A tyrosine on a helix of the target, a YkuS family protein from Bacillales, marked the site addressed by this 121-residue nanobody. Beside the helix lay a strand and loops rich in aspartate. All structures here were modelled, and every statement about binding is a prediction drawn from those models, not a measurement.

Target sequence: MAKIAVEKPFDDVKEALEQKGHQVDLVESDQELTGYDLGVIRVQNDGDNDLYDFPVVSIEGMSIDEVVERVSDYVEKMK

Starting nanobody: QVQLVESGGGLVQAGGSLRLSCAASGFTISISTMRWYRQAPGKEREWVAAIEALVDRTYYADSVKGRFTISRDNAKNTVYLQMNSLKPEDTAVYYCNVKAREGDGPWEEYWGQGTQVTVSA

The predicted pose of the binder on its target:
Amino acid sequence: MAKIAVEKPFDDVKEALEQKGHQVDLVESDQELTGYDLGVIRVQNDGDNDLYDFPVVSIEGMSIDEVVERVSDYVEKMK
Amino acid sequence: QVQLVESGGGLVQAGGSLRLSCAASGFTISISTMRWYRQAPGKEREWVAAIEALVDRTYYADSVKGRFTISRDNAKNTVYLQMNSLKPEDTAVYYCNVKAREGDGPWEEYWGQGTQVTVSA
Repeated sequence: MAKIAVEKPFDDVKEALEQKGHQVDLVESDQELTGYDLGVIRVQNDGDNDLYDFPVVSIEGMSIDEVVERVSDYVEKMK
Repeated sequence: QVQLVESGGGLVQAGGSLRLSCAASGFTISISTMRWYRQAPGKEREWVAAIEALVDRTYYADSVKGRFTISRDNAKNTVYLQMNSLKPEDTAVYYCNVKAREGDGPWEEYWGQGTQVTVSA
């Protein structure tokens, strides 16, 4: 189980991840966030800046199933 | 504990190639965004390239696009920077960078010691 921040408006991603047993909050794109294990965002086009201190997954070009798979893989590799 | 160790720097003629390595320990590179920076004498450190966590989406500074390629080998926990068509202005100390955490600790930023790249005319 991981605590995941999902950027609005991706309610379908939030629901899918919750079905896998994760704790998921919908968040604003410019919100300052702490205490999360992973962020799910639309796109990050600037490799020079981190949006958050924790890792993010950019979902551009990914299906919901692919997102769930990547998040599951991340959680397993966290330790 | 988190460590980054760069290697592969050296002296090369303009037009030549080098491949830099950043060996990581204390964290898993596949779940981290890894970055390369460089700093030339008398200049500010500048970003060069990044590779996203979990996917192989890559980003480059305009000054190196088409010439440099960032990649990673998850099995070796190592990030690479392939530098082709090198120019004298690429001369700098190259640093590897990550935000990672040790155990349940806070996310922190880590830097390697740097590796010198010198490109002669």

Numbering runs sequentially along each chain, not by an antibody scheme. Every mutation was in the binder, and each variant was built on and compared with the current lead, the best design up to that point.

The first variant changed A to P at position 53, in CDR2, where alanine only grazed target P55 and V56. Predicted affinity rose, and this became the current lead. The proline packed against target P55 and V57, while binder E52 also reached V57 and binder R35 bonded to the target's N49 backbone. The ring probably added nonpolar contact and stiffened the loop.

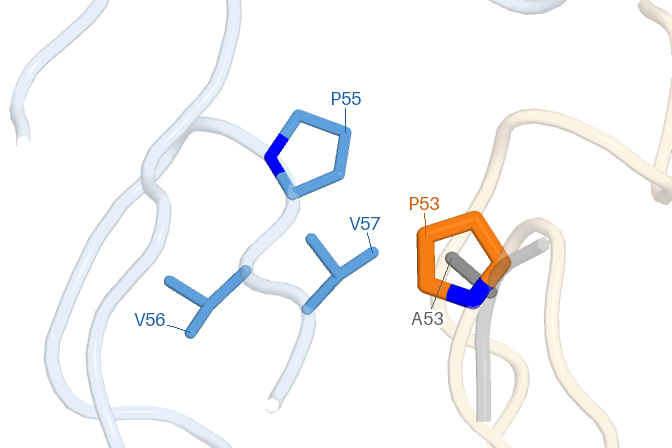
A to P at position 53 near target P55, V56 and V57, with the old side chain gray, the new one orange and target residues blue. These views use one predicted model apiece and draw its polar contacts as dashes; the text goes by what most predictions agree on, which may be fewer bonds.

The next combined R to Q at position 35, E to L at 52 and L to F at 54. R35, in CDR1, had hydrogen-bonded to the target's N49 backbone. In CDR2, E52 had touched target V57 and bonded to the S58 backbone, and L54 had met V57, R70 and Y74. Predicted affinity fell sharply. No reliable complex emerged, and no single mutation could be blamed.

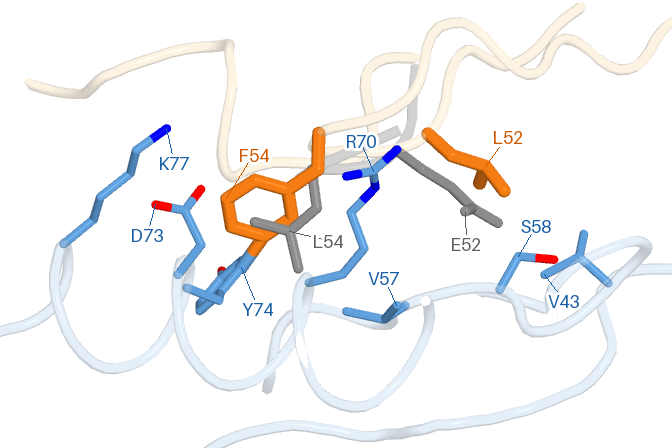
L to F at position 54 and E to L at 52, with target V57, S58, R70 and Y74.

R to N at position 57 was paired with R to K at 101. R57, in CDR2, had rested on target S58, and R101, in CDR3, had formed a salt bridge with target D37. Predicted binding was improved, and both were carried forward. N57 hydrogen-bonded to the S58 backbone, while K101 kept the bridge and touched target M78. Binder W107 also gained a bond to D37. Shorter side chains may have fitted more closely, though neither was tested alone.

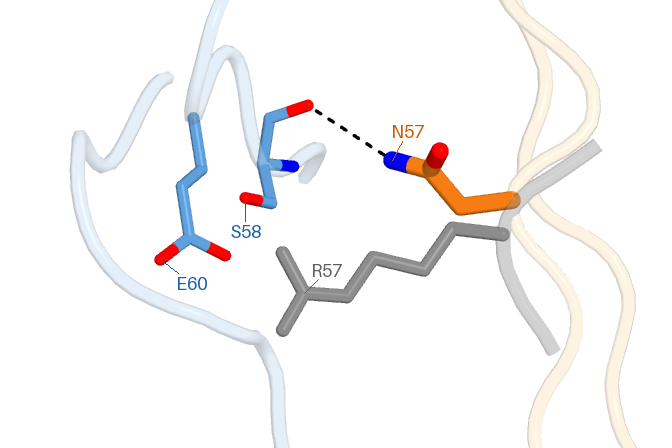
R to N at position 57, beside target S58 and E60.

Another variant carried R to E at position 35, A to Y at 50 and Y to I at 59. R35 had bonded to the backbone of target G47 and N49, A50 had lain against G47, and Y59 against N45 and G47. The set was predicted to be very harmful, and gave no dependable pose. A negative charge facing an acidic loop and crowding at position 50 were both plausible causes.

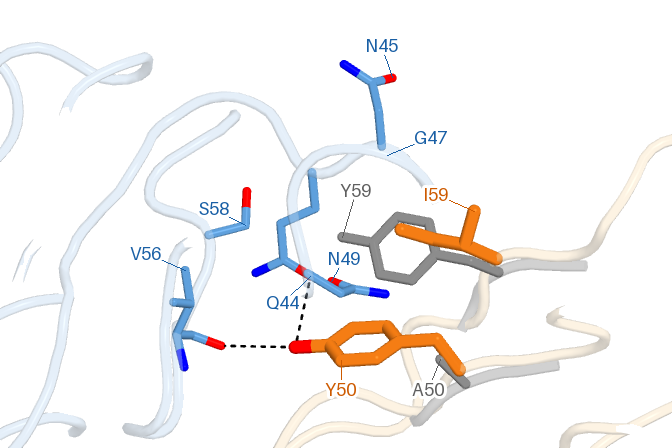
Y to I at position 59 and A to Y at 50, with target Q44, N45, G47 and N49.

R to T at position 35 was then tried alone, replacing the arginine that bonded to the target backbone at G47 and N49. Predicted affinity decreased greatly. The model could not place the binder with confidence, suggesting that this loop needed arginine's reach, hydrogen-bond donors or positive charge.

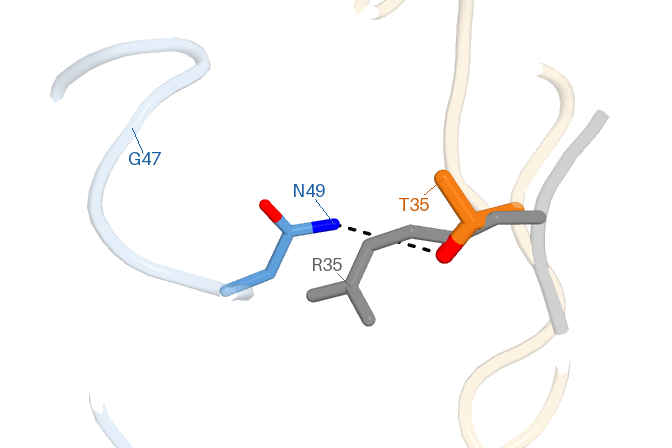
R to T at position 35, facing target G47 and N49.

P to V at position 53 came with K to Y at 101 and W to Y at 107. P53 had touched target P55, V57 and Y74, and K101 had met D37 and M78. W107, in CDR3, had bonded to target Y36 and D37 and covered D53, F54 and P55. Together they were expected to reduce affinity severely. No trustworthy pose remained. Losing the D37 salt bridge may have contributed, but the effects could not be separated.

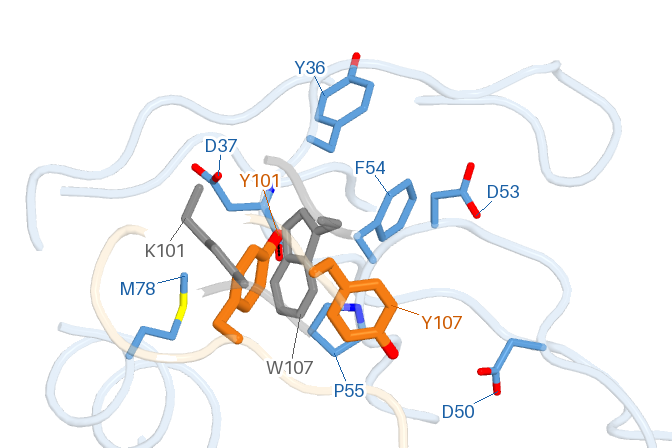
W to Y at position 107 and K to Y at 101, with target D37, D53, F54, P55 and M78.

A single mutation, V to D at position 55, replaced a CDR2 valine that sat against target M62 and R70. Predicted affinity fell steeply, with no convincing complex. Although R70 offered a positive charge, the cost of stripping water from a carboxylate beside methionine probably outweighed any attraction.

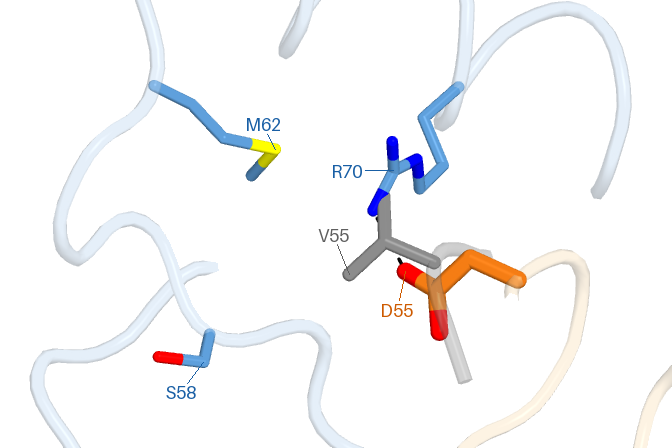
V to D at position 55, near target S58, M62 and R70.

L to Y at position 54 was joined by Y to Q at 59. L54 had nestled among target V57, R70, V71 and Y74, and Y59 had touched N45 and G47. Predicted binding was much reduced. Y54 bonded to target D73 and stayed against R70 and Y74, but lost V57, V71 and the backbone bond to R70. Q59 bonded to the G47 backbone. The new polar contacts apparently could not make up for the lost nonpolar packing.

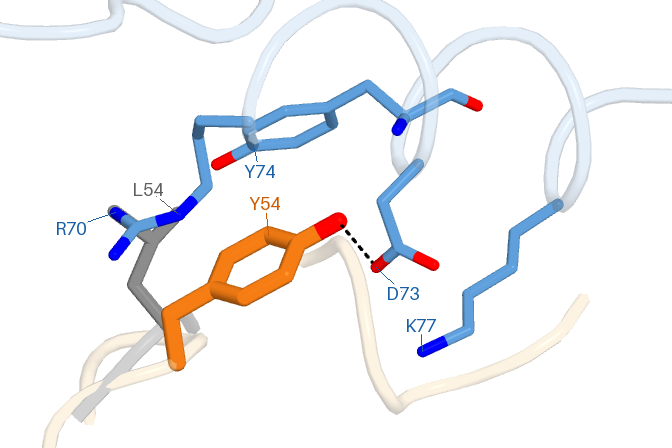
L to Y at position 54 with target R70, D73, Y74 and K77, the old binder overlaid on the new pose.

L to F at position 54 was next tested by itself, in the same pocket of target V57, R70, V71 and Y74. It was predicted to be strongly harmful, and the binder found no reliable placement. Taken with the tyrosine variant, this suggested that an aromatic ring was too large or too flat for the space.

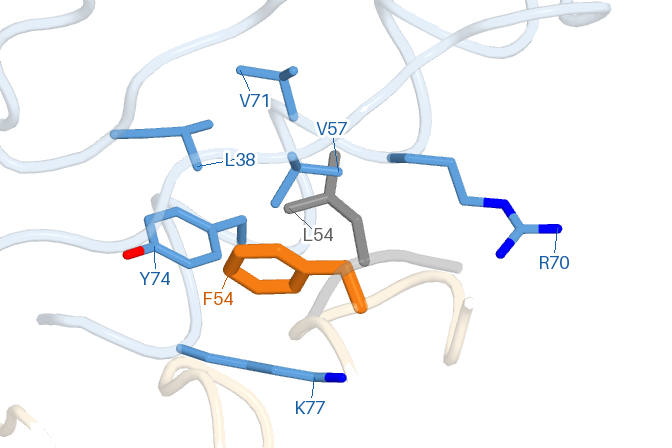
L to F at position 54 among target L38, V57, R70, V71 and Y74, the variant overlaid on the earlier design's pose.

I to T at position 31 accompanied P to G at 53. I31, in CDR1, had lain along target Y74, K77 and M78, with a backbone bond to Y74, and P53 had contacted P55, V57 and Y74. Predicted affinity decreased heavily, and the pose became uncertain. Both mutations removed nonpolar surface, and glycine probably loosened CDR2, so either could have been responsible.

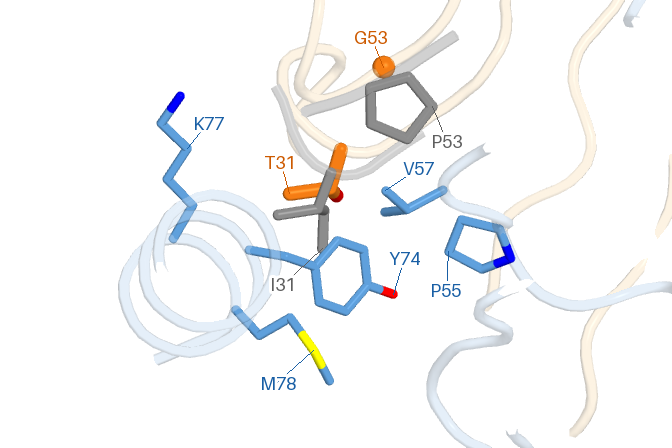
I to T at position 31 and P to G at 53, with target P55, V57, Y74, K77 and M78.

I to L at position 31 and L to I at 54 exchanged isomers at two residues that both leaned on target Y74. The pair was predicted to be harmless, with about the same result, and the current lead stayed. L31 kept the isoleucine's contacts, while I54 traded target V71 for L38. Both sites seemed to accept either branching pattern in an aliphatic side chain of this size.

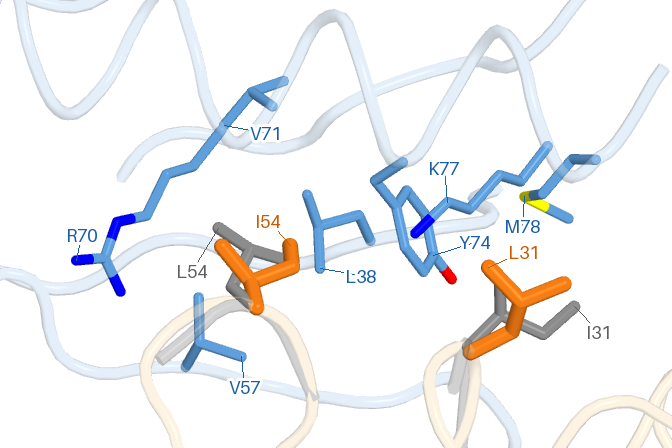
L to I at position 54 and I to L at 31, with target L38, V57, V71, Y74 and M78.

W to Y at position 107 was then made alone. The tryptophan had bonded to target D37 and the Y36 backbone while spanning D53, F54 and P55. Predicted affinity fell a long way, and no credible complex was found. Tyrosine's smaller ring probably could not cover that surface and also position a hydrogen-bond donor as the indole did.

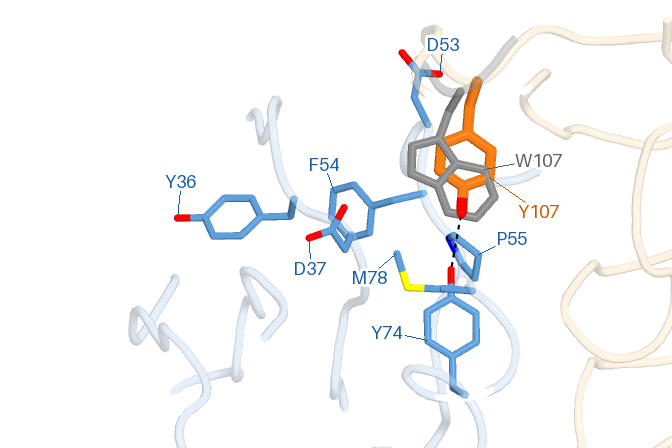
W to Y at position 107, with target Y36, D37, D53, F54 and P55.

One variant brought together T to D at position 28, I to L at 31 and V to F at 55. T28, in CDR1, had just brushed target K77, I31 had met Y74, K77 and M78, and V55 had met M62 and R70. The combination was expected to enhance affinity, and it became the current lead. F55 extended onto target V57, I59 and V67, and binder R35 and Y37 engaged target D50. D28 remained marginal, and L31 kept its packing but lost the backbone bond to Y74. Fuller coverage of the nonpolar patch was a likely reason, though F55 was never isolated.

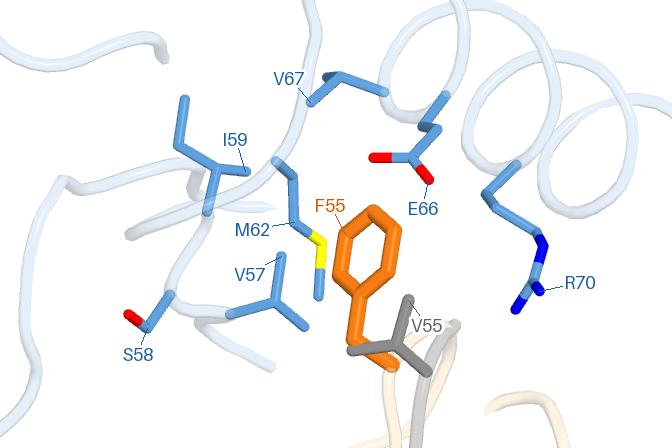
V to F at position 55, with target V57, I59, M62, V67 and R70.

R to D at position 35 went with Y to L at 59. R35 now bonded to target N49 and formed a salt bridge with D50, while Y59 rested on Q44 and D46. Predicted binding was reduced. D35 scarcely reached N49, L59 shifted to target N45, and binder E52 and Y60 lost bonds to the same loop. Charge reversal near D50 probably hurt, though the contacts did not explain why this loss was milder than with threonine on an earlier lead.

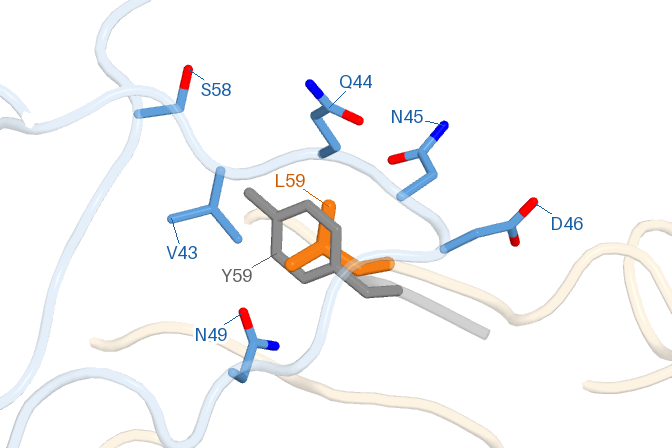
Y to L at position 59, with target Q44, N45, D46 and N49.

L to I at position 31, N to P at 57 and K to R at 101 were combined. L31 had touched target Y74, K77 and M78, N57 had bonded to the S58 backbone, and K101 had paired with D37. Predicted affinity fell markedly. I31 and R101 preserved those contacts, but P57 made no lasting one, and binder R35 lost target D50. Proline, which cannot donate a hydrogen bond and may have bent CDR2, was the likeliest cause.

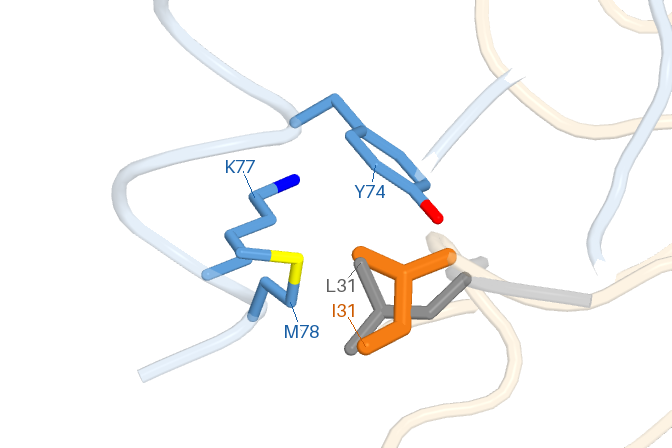
L to I at position 31, against target Y74, K77 and M78.

D to T at position 28 and P to A at 53 restored two starting residues. D28 had only skimmed target K77, and P53 had packed against P55 and V57. This was expected to reduce affinity substantially. T28 had no persistent contact, A53 kept only P55, and binder W47 and A50 lost their packing on the target's acidic loop. The result fitted the earlier gain from proline, although a weak attraction between D28 and K77 may also have mattered.

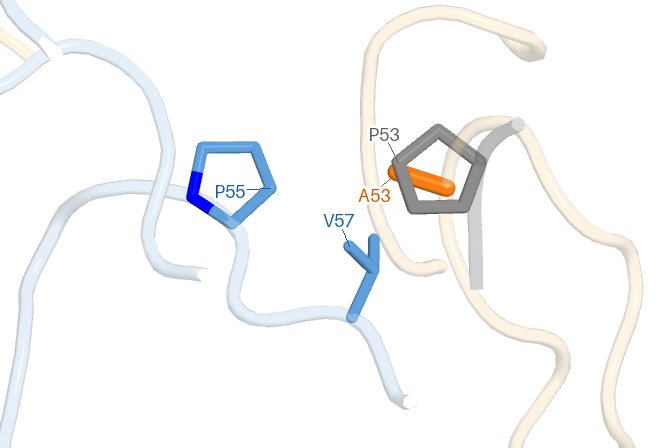
P to A at position 53, beside target P55 and V57.

L to H at position 31 was tested with F to I at 55. L31 had lain against target Y74, K77 and M78, and F55 across V57, I59, M62, V67 and R70. Predicted affinity decreased sharply, leaving no secure pose. Histidine's polarity or isoleucine's shorter reach could each have weakened a nonpolar contact.

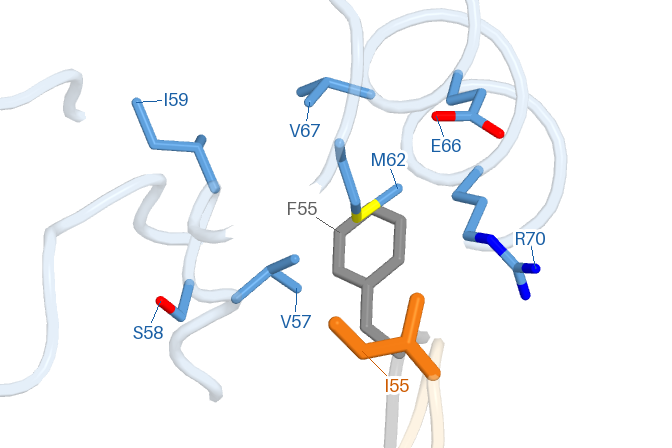
F to I at position 55, with target V57, I59, M62, V67 and R70.

The best design overall was the lead that acquired F55. It carried D28, L31, P53, F55, N57 and K101, its modelled interface was confident, and its predicted binding was greatly improved over the start.

Final nanobody: QVQLVESGGGLVQAGGSLRLSCAASGFDISLSTMRWYRQAPGKEREWVAAIEPLFDNTYYADSVKGRFTISRDNAKNTVYLQMNSLKPEDTAVYYCNVKAKEGDGPWEEYWGQGTQVTVSA

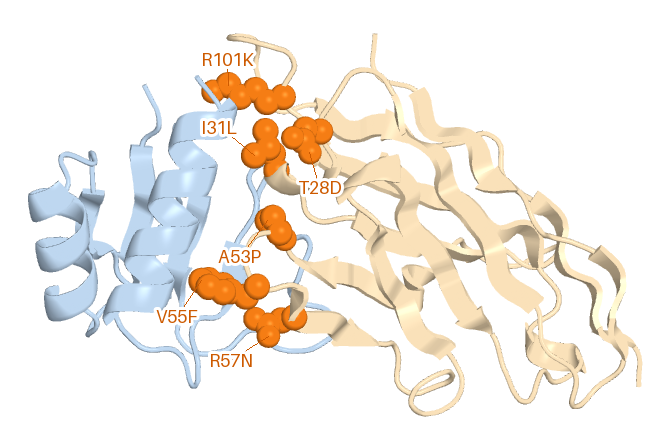
The final complex, with the target pale blue, the binder pale orange and the side chains that differ from the start as orange spheres.

The predictions favored a nonpolar CDR2 core between the target's strand and helices: proline at binder position 53 against P55 and V57, leucine or isoleucine at 54 beside Y74, and phenylalanine at 55 over I59, M62 and V67. Leucine or isoleucine at 31 suited target Y74, K77 and M78. Around this core, they favored arginine at 35 for target N49 and D50, and tryptophan at 107 for D37 and the D53 to P55 stretch. The best design also kept lysines at 99 and 101 against target aspartates, and asparagine at 57 on the S58 backbone.

The clearest things to avoid, each predicted to be harmful by itself, were threonine at 35, phenylalanine at 54, aspartate at 55 and tyrosine at 107. Acidic residues at 35, polar ones at 31, tyrosine at 54 and proline at 57 also looked unfavorable, but were only seen alongside other mutations.